# A nanobody against an Aeromonas Cro/Cl family regulator

Let us begin with an isoleucine. It sat on a helix of our target, a Cro/Cl family transcriptional regulator from Aeromonas, and side chains from the nanobody's CDR1, CDR3 and framework all converged on it.

The target sequence: MKKHEVIGYFGNMARAMKAIGISRSLAVKWGEVIPAQHAVSFVIASNGELRLGLEDYPLLKEQDHSTQQAA

The starting nanobody: QVQLVETGGGLVQPGGSLRLSCTASGFTYDDYYDNWVRQAPGKGLEWLSSISSSGRIILYADSVKGRFTISRDNAKNTLYLQMNSLQPDDTAVYFCAKLVIIDGYLSKVYWGQGTQVTVSS

Co-folded model of the target and the binder:
């Protein structure tokens, strides 16, 4: 989930921060890909209108044994 | 058709413990995350914890780490939140939510109706 997608949904970052109950000062440290825990919060707060792409968050993927491995 | 029902809320004294349960019916997806969130009066939604459907991936918010424990009982199709060392700031409506993995995205959300937790002396 990208920061600009969150801004697009909520209108600005301050409204987004209020929606998930965190301080606006915490978002200053975010890169374009927002932290996983906050991305999850935005999926929930948007009722799924915002989506969390697992390719941006490999730690949220079930352990993949790759296509070269038999399960 | 999908229903999530939270139970186990109530009034508890500071320092007390509660265990919340969330039982799902009509839910047929294999790949998802279970989540606990809460909403205090006049505040936004606060994410607390997530557990993958396999139980292998578990996340906690810093505000509850060490006090709250998420778990699942797959045989009962039930999600739990064990809450210890409760304080007045933990007073909120607690919701379970299921986030379904579709085409590599967490996007489809199912909500419970919430259960009230009040921590007061």
């Amino acid at each position: 989930m990208k920061k600009h997608e969150v801004i697009g949904y909520f209108g600005n970052m301050a409204r987004a921060m209020k929606a998930i109950g965190i301080s606006r000062s915490l978002a200053v440290k975010w890169g374009e890909v927002i932290p996983a825990q906050h991305a999850v919060s935005f999926v929930i707060a948007s009722n799924g209108e915002l989506r969390l792409g697992l390719e941006d968050y490999p730690l949220l993927k079930e352990q993949d044994h790759s296509t070269q491995q038999a399960a | 058709q999908v229903q999530l029902v939270e139970t186990g809320g109530g009034l508890v004294q500071p320092g007390g413990s509660l265990r919340l349960s969330c039982t799902a019916s009509g839910f047929t997806y294999d790949d998802y995350y279970d989540n606990w969130v809460r909403q205090a009066p006049g505040k936004g939604l606060e994410w607390l914890s997530s557990i993958s459907s396999s139980g292998r991936i578990i996340l906690y918010a810093d505000s509850v780490k060490g006090r709250f424990t998420i778990s699942r009982d797959n045989a009962k199709n039930t999600l739990y939140l064990q809450m210890n060392s409760l304080q007045p700031d933990d007073t909120a409506v607690y919701f379970c939510a299921k986030l379904v993995i579709i085409d590599g995205y967490l996007s489809k959300v199912y909500w419970g109706q919430g259960t009230q937790v009040t921590v007061s002396s």

Structures and binding outcomes alike were computed, not measured. Numbering ran sequentially along each chain, following no antibody scheme.

That isoleucine was target I44, surrounded by binder N35, V37, L99 and W111. Nearby, CDR3 paired its backbone with target L52 and L54, while CDR1 and CDR2 met the stretch around target L60 and E62. Each trial edited the best nanobody so far, which we will call the parent.

## The flanks at target R51 and E62

Trial 1 was S107->T + K108->Q in CDR3. S107 rested against target R51, and K108 had no lasting contact. Applied to this binder, the pair was predicted to be neutral for binding, so the starting design remained the parent. T107 stayed against R51 and added a hydrogen bond to the backbone of target G48, apparently worth little.

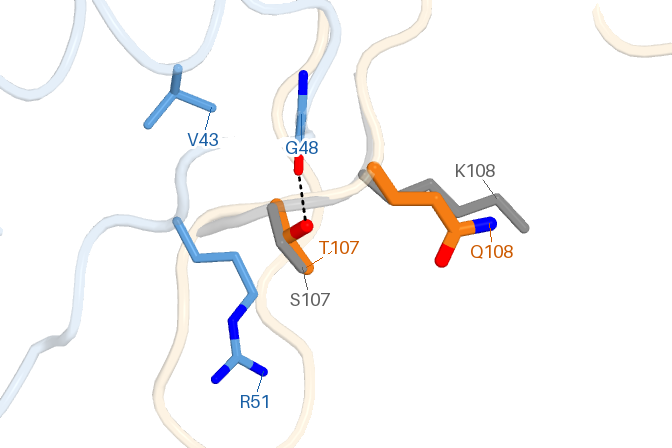
S107->T + K108->Q, with old side chains in gray, new ones in orange, and target V43, G48 and R51 in blue. The close-ups each come from a single predicted structure, whose polar contacts are dashed; the text goes by what most predictions agree on, which may be fewer bonds.

Trial 2, R56->K, changed a CDR2 arginine that grazed target E62. Grafting it onto the parent left the predicted grip essentially unchanged. The lysine kept the positive charge and hydrogen-bonded to the backbone of target S66, perhaps merely replacing a bond to water.

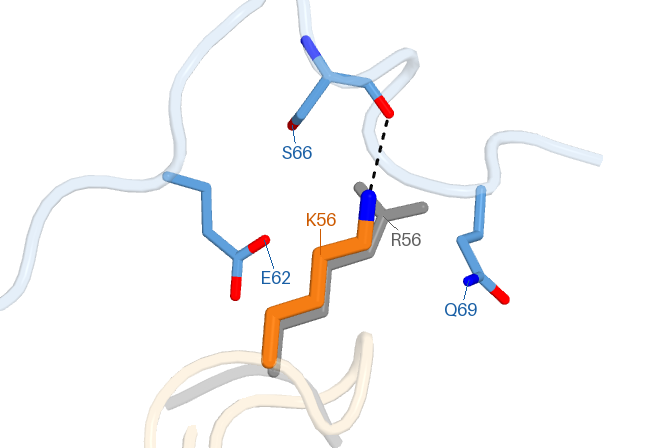
R56->K beside target E62, S66 and Q69.

Trial 3 was S53->H + S107->H. In CDR2, S53 brushed target E62, while S107 lay on target R51. Our calculations indicated that the pair was neutral toward complex formation. Each histidine did much as its serine had. Framework L45 lost its contacts with target A19 and A45, suggesting that those were dispensable.

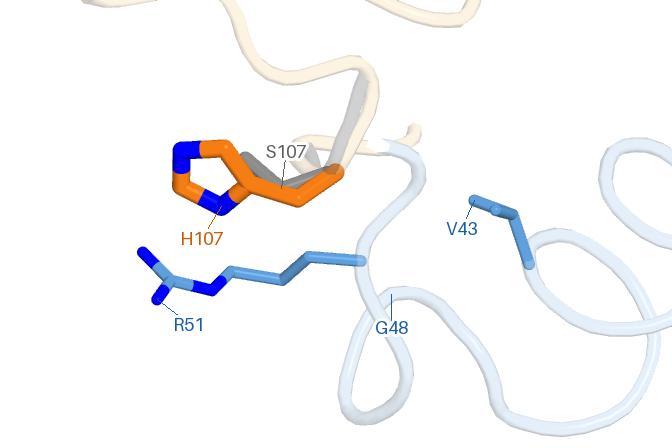
S107->H beside target V43, G48 and R51.

Trial 4 was I57->T + Y105->G. CDR2's I57 covered target L60 and E62, and CDR3's Y105 lay along target R51, L52 and G53. Predicted binding was worse than the parent's. The pose shifted, T57 held no steady contact, and G105 only skimmed the target. Both edits removed nonpolar surface, so either could have been responsible.

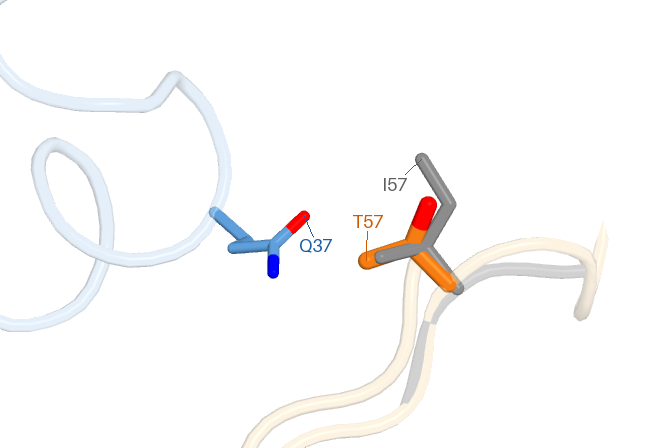
I57->T with target Q37, the old binder laid onto the new pose.

## CDR3 along target L52 and L54

Trial 5 was N35->V + G104->V. N35 touched target I44, and G104 shared a backbone hydrogen bond with target L54. The predicted outcome was a loss of binding. V104 kept its bond, but V35 scarcely reached the helix, and binder W111 lost its hydrogen bond to target N47. A branched residue in place of glycine may have strained CDR3, though neither edit was isolated.

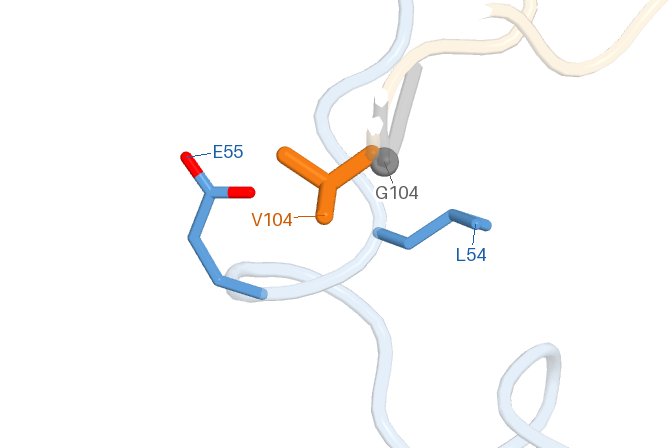
G104->V beside target L54 and E55.

Trial 6 was L106->V + S107->Y. L106 nestled against target L52 and L54, pairing backbones with L52, and S107 touched target R51. These edits were predicted to be detrimental to binding. V106 kept the backbone bond and met target V43 but gave up L54, while Y107 hardly touched R51. Valine may have been too short to span both leucines, or tyrosine an awkward fit.

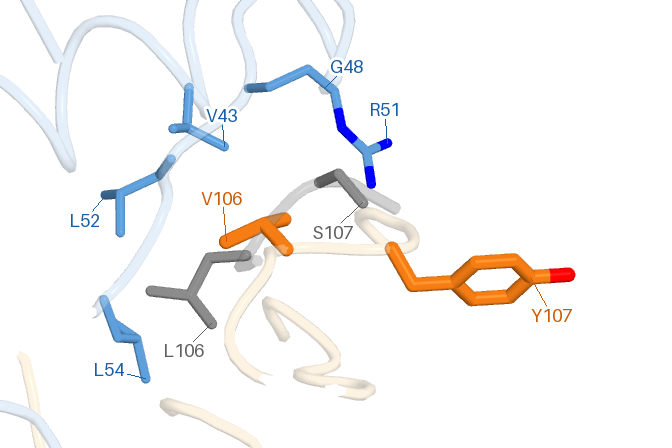
L106->V + S107->Y beside target V43, R51, L52 and L54.

Trial 7 was I101->V + I102->S. I101 leaned on target L54, whereas I102 had no stable partner. Grafting these onto the parent left its modelled grip about the same. V101 only grazed L54 and S102 stayed free, so the contact made by I101 seemed to contribute little.

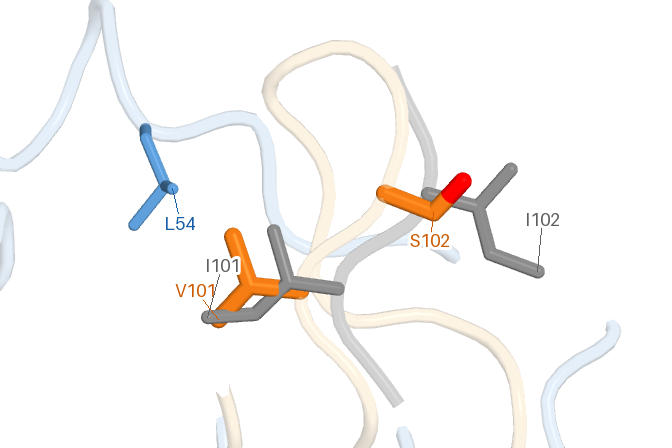
I101->V + I102->S beside target L54.

Trial 8, R56->W + L106->H, replaced the arginine at the edge of target E62 and the leucine against target L52 and L54. Our calculations indicated that this disfavored complex formation. No reliable pose emerged, so we had no new contacts to read. A polar ring between leucines was a plausible cause, but the tryptophan could not be excluded.

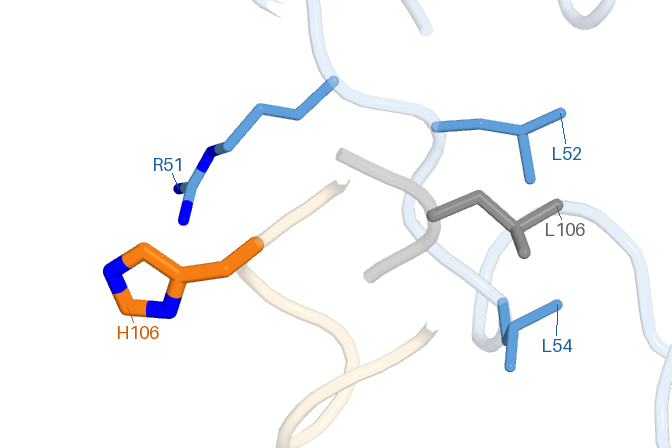
L106->H with target R51, L52 and L54, the variant laid onto the parent's pose.

Trial 9, G104->N + L106->D, changed the residues whose backbones bonded to target L54 and L52, respectively. Computed binding was worse than the parent's. N104 kept its bond, while D106 left both leucines for a salt bridge with target R51. That charge pair probably could not repay the lost hydrophobic packing and backbone bond, although N104 may have shared the blame.

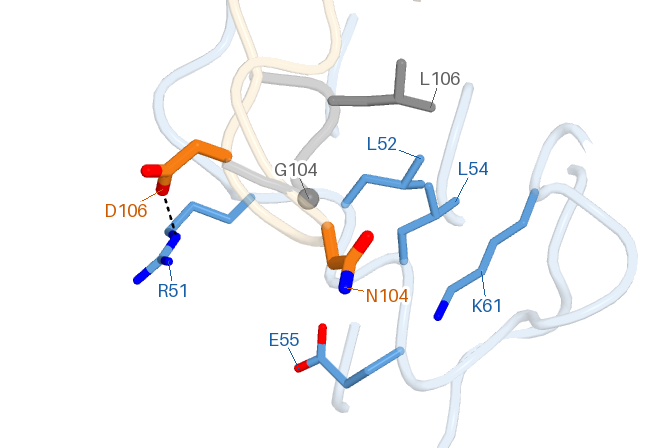
G104->N + L106->D beside target R51, L52, L54 and E55.

## The target helix and the loop beyond it

Trial 10 was I57->Y + A97->L. I57 sat on target L60 and E62, and A97, at the base of CDR3, made no steady contact. The outcome was a predicted loss of binding. L97 reached target I44, while Y57 traded its old partners for target K61. Leaving L60 and E62 may have been costly, or the leucine may have crowded the helix.

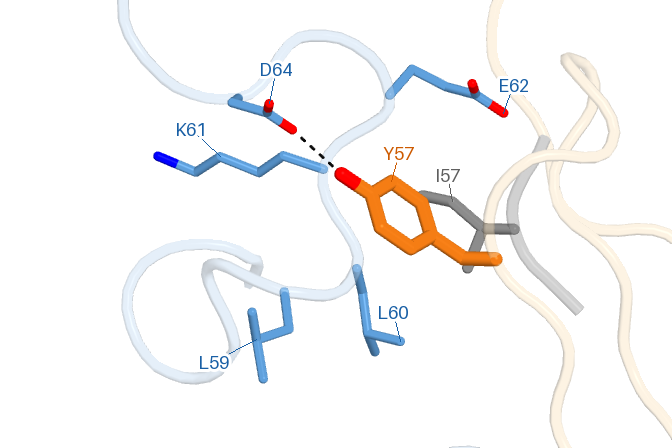
I57->Y beside target L60, K61 and E62.

Trial 11 was Y105->G + S107->I. Both old residues touched target R51, with Y105 extending over target L52 and G53. Applied to this binder, the pair was predicted to be severely detrimental to binding. The pose was too uncertain to interpret. Both trials containing Y105->G had now fared badly, hinting that the ring supported this stretch or that glycine left it too flexible.

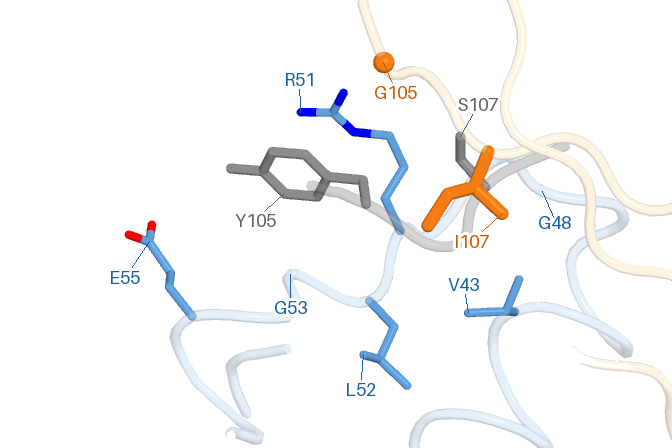
Y105->G + S107->I with target R51, L52 and G53, the variant laid onto the parent's pose.

Trial 12 was Y33->E alone. This CDR1 tyrosine lay against target L60 and hydrogen-bonded to its backbone. Grafting the edit onto the parent loosened its predicted grip. E33 lost the bond and only brushed target V40 and L60. A shorter, charged side chain presumably suited those nonpolar neighbors poorly.

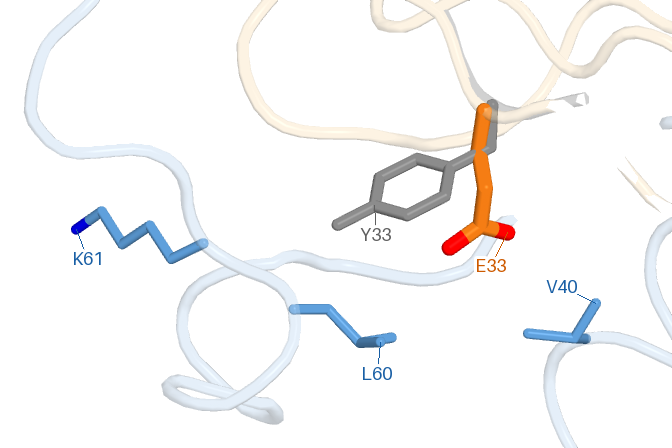
Y33->E beside target V40, L60 and K61.

Trial 13, Y33->M + G104->L, replaced that same partner of target L60 and the glycine bonded to target L54. Our calculations indicated that the pair disfavored complex formation. M33 settled on target V40 instead of L60, and L104 had no lasting contact. Each position gave up a hydrogen bond to the target's backbone, and either loss could have mattered.

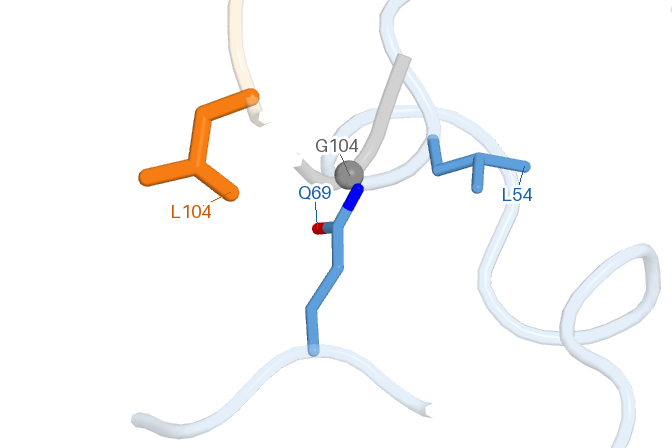
G104->L beside target L54 and Q69.

Trial 14 was N35->Y + G104->W, at the asparagine touching target I44 and the glycine paired with target L54. Predicted binding was far worse than the parent's. With no trustworthy pose, contacts could not tell us why. One or both large rings may simply have lacked room.

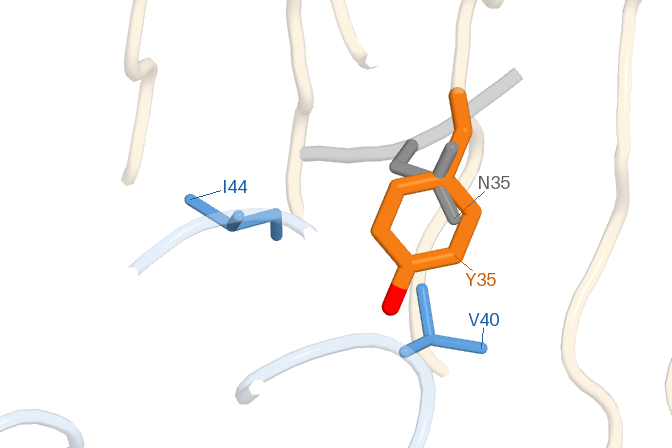
N35->Y beside target V40 and I44.

## CDR2 at target E62

Trial 15 was Y29->F + S54->K. Y29 in CDR1 had no steady contact, and S54 in CDR2 hydrogen-bonded to target E62. The outcome was a predicted gain in binding, and this design became the parent. K54 lay against E62, and the backbones of binder S53, K54, G55 and R56 now hydrogen-bonded to that glutamate. Backbone amides can cradle a carboxylate, which may explain the gain. F29 still had no partner, though an indirect contribution remained possible.

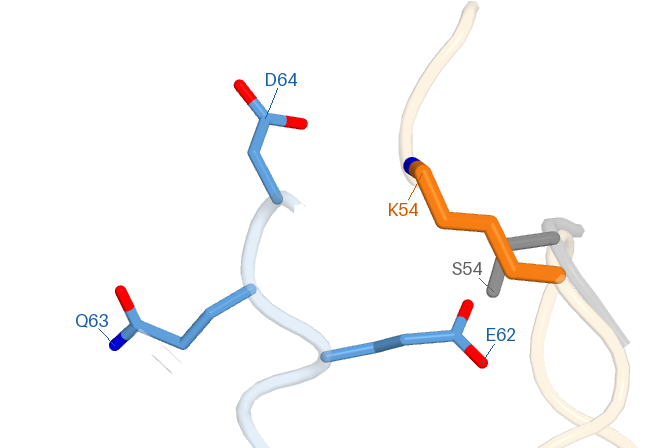
S54->K beside target E62, Q63 and D64.

## CDR3 around target V43

Trial 16, L99->I, changed a CDR3 leucine resting on target V43 and I44. Applied to this binder, it was predicted to be beneficial for binding, and it was carried forward. I99 touched the same residues, while binder L59 picked up target L60 and binder L106 picked up target L54. Moving the side chain's branch point may have seated the whole interface better.

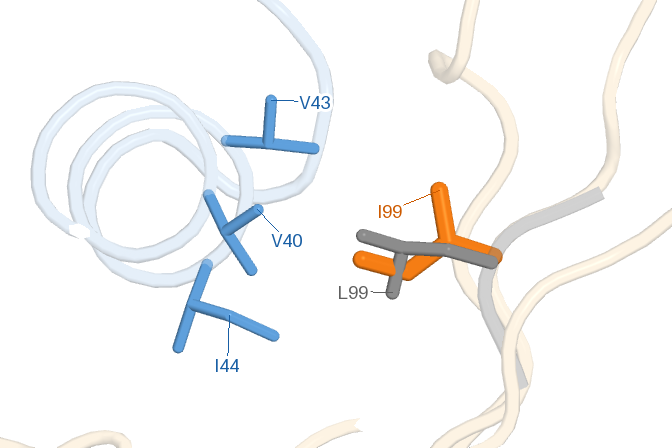
L99->I beside target V40, V43 and I44.

Trial 17 was V109->Y. In this parent, V109 only skimmed target V43, N47 and G48. Grafting in the tyrosine greatly loosened the modelled grip. Y109 pressed against V43 and G48, but binder I99 lost target V43 and I44, and binder S107 lost target R51. The ring seemed to win its contacts by prying its neighbors away.

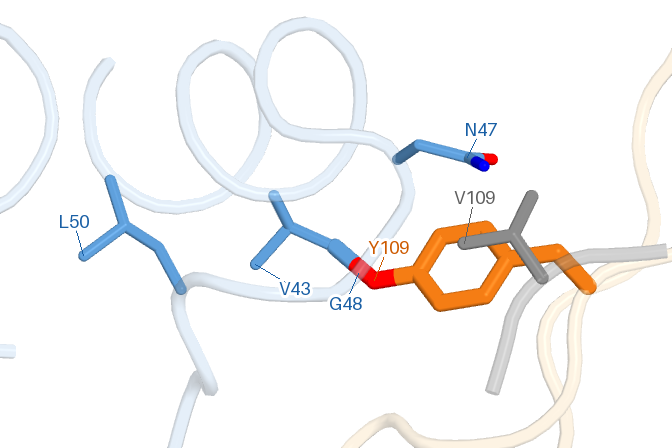
V109->Y beside target V43, N47, G48 and L50.

## CDR1 and CDR3 along the target's loop

Trial 18 was Y33->H + S107->F. Y33 hydrogen-bonded to the backbone of target L60, and S107 touched target R51. Our calculations indicated that the pair disfavored complex formation. Yet H33 kept the bond, and F107 lay on target G48 and R51. Binder L106 did slip off target L54, but otherwise the contacts explained little.

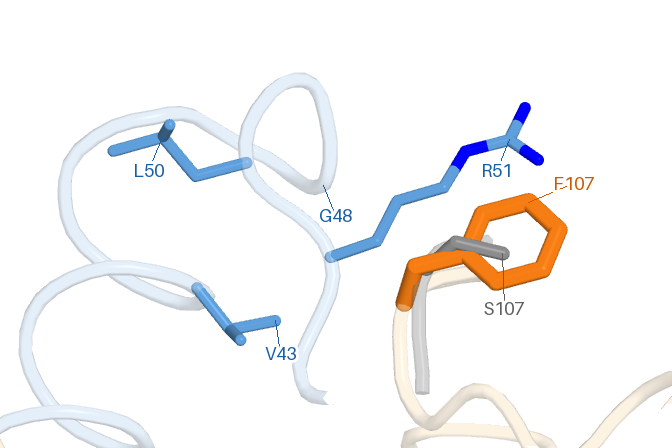
S107->F beside target V43, G48, L50 and R51.

Trial 19 was D31->Y + I101->V. D31 in CDR1 had no stable contact, and I101 leaned on target L54. Predicted binding was better than the parent's, and both edits were kept. Y31 lay among target L54, E62, H65 and Q68, hydrogen-bonding to the backbone of E62. The backbones of Y31 and V101 bonded to Q68, and binder D30 engaged H65. The tyrosine may have gathered the target's tail against the binder. Since I101->V had belonged to a neutral pair earlier, Y31 was the likelier contributor, though it was never tried alone.

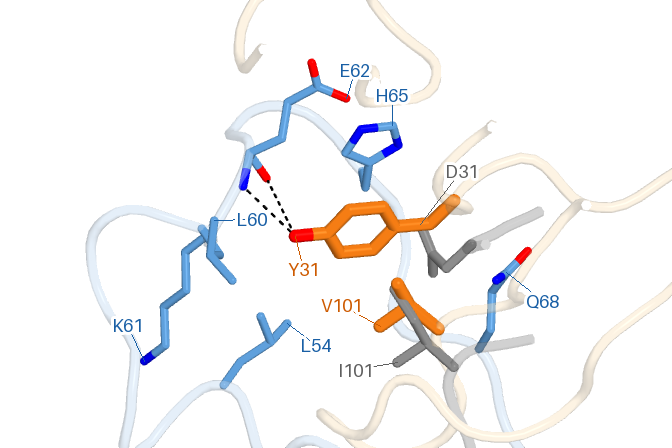
D31->Y + I101->V beside target L54, E62, H65 and Q68.

## The whole interface

The best design carried Y29->F + D31->Y + S54->K + L99->I + I101->V and was predicted to bind far better than the start, with a confidently modelled interface.

Its sequence: QVQLVETGGGLVQPGGSLRLSCTASGFTFDYYYDNWVRQAPGKGLEWLSSISSKGRIILYADSVKGRFTISRDNAKNTLYLQMNSLQPDDTAVYFCAKIVVIDGYLSKVYWGQGTQVTVSS

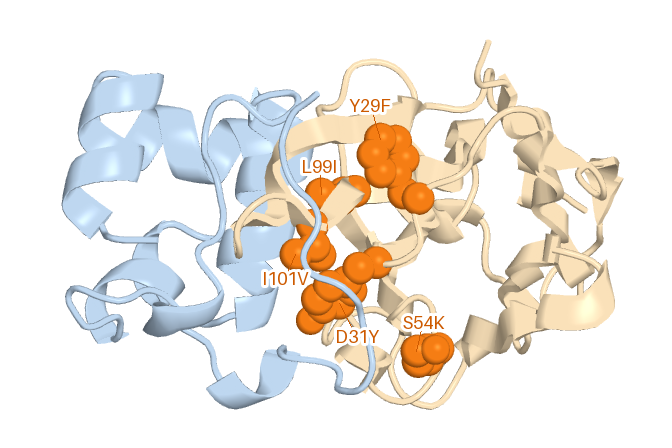
The final complex, with the target in pale blue, the binder in pale orange, and side chains that differ from the start as orange spheres.

So what did this target want? At its helix, around V43 and I44, the predictions favored compact packing, with isoleucine over leucine at binder position 99, alongside N35, V37 and W111. They also favored keeping binder V109, where tyrosine alone caused a large predicted loss.

Along target R51 to L54, they favored a CDR3 with its backbone pairing intact, glycine at 104, tyrosine at 105 and leucine at 106. Every replacement there fared worse, although always in a pair of edits. Binder position 107 tolerated threonine or histidine, whereas pairs placing isoleucine, phenylalanine or tyrosine there lost ground.

From target L60 into the tail, the predictions favored keeping binder Y33 and I57, and preferred designs with lysine at 54, a CDR2 backbone wrapped around target E62, and tyrosine at 31 reaching toward target H65 and Q68. Overall, they favored extending the interface along that tail, while avoiding extra bulk at the helix, charged side chains against the target's leucines, and new contacts bought at the expense of the central packing.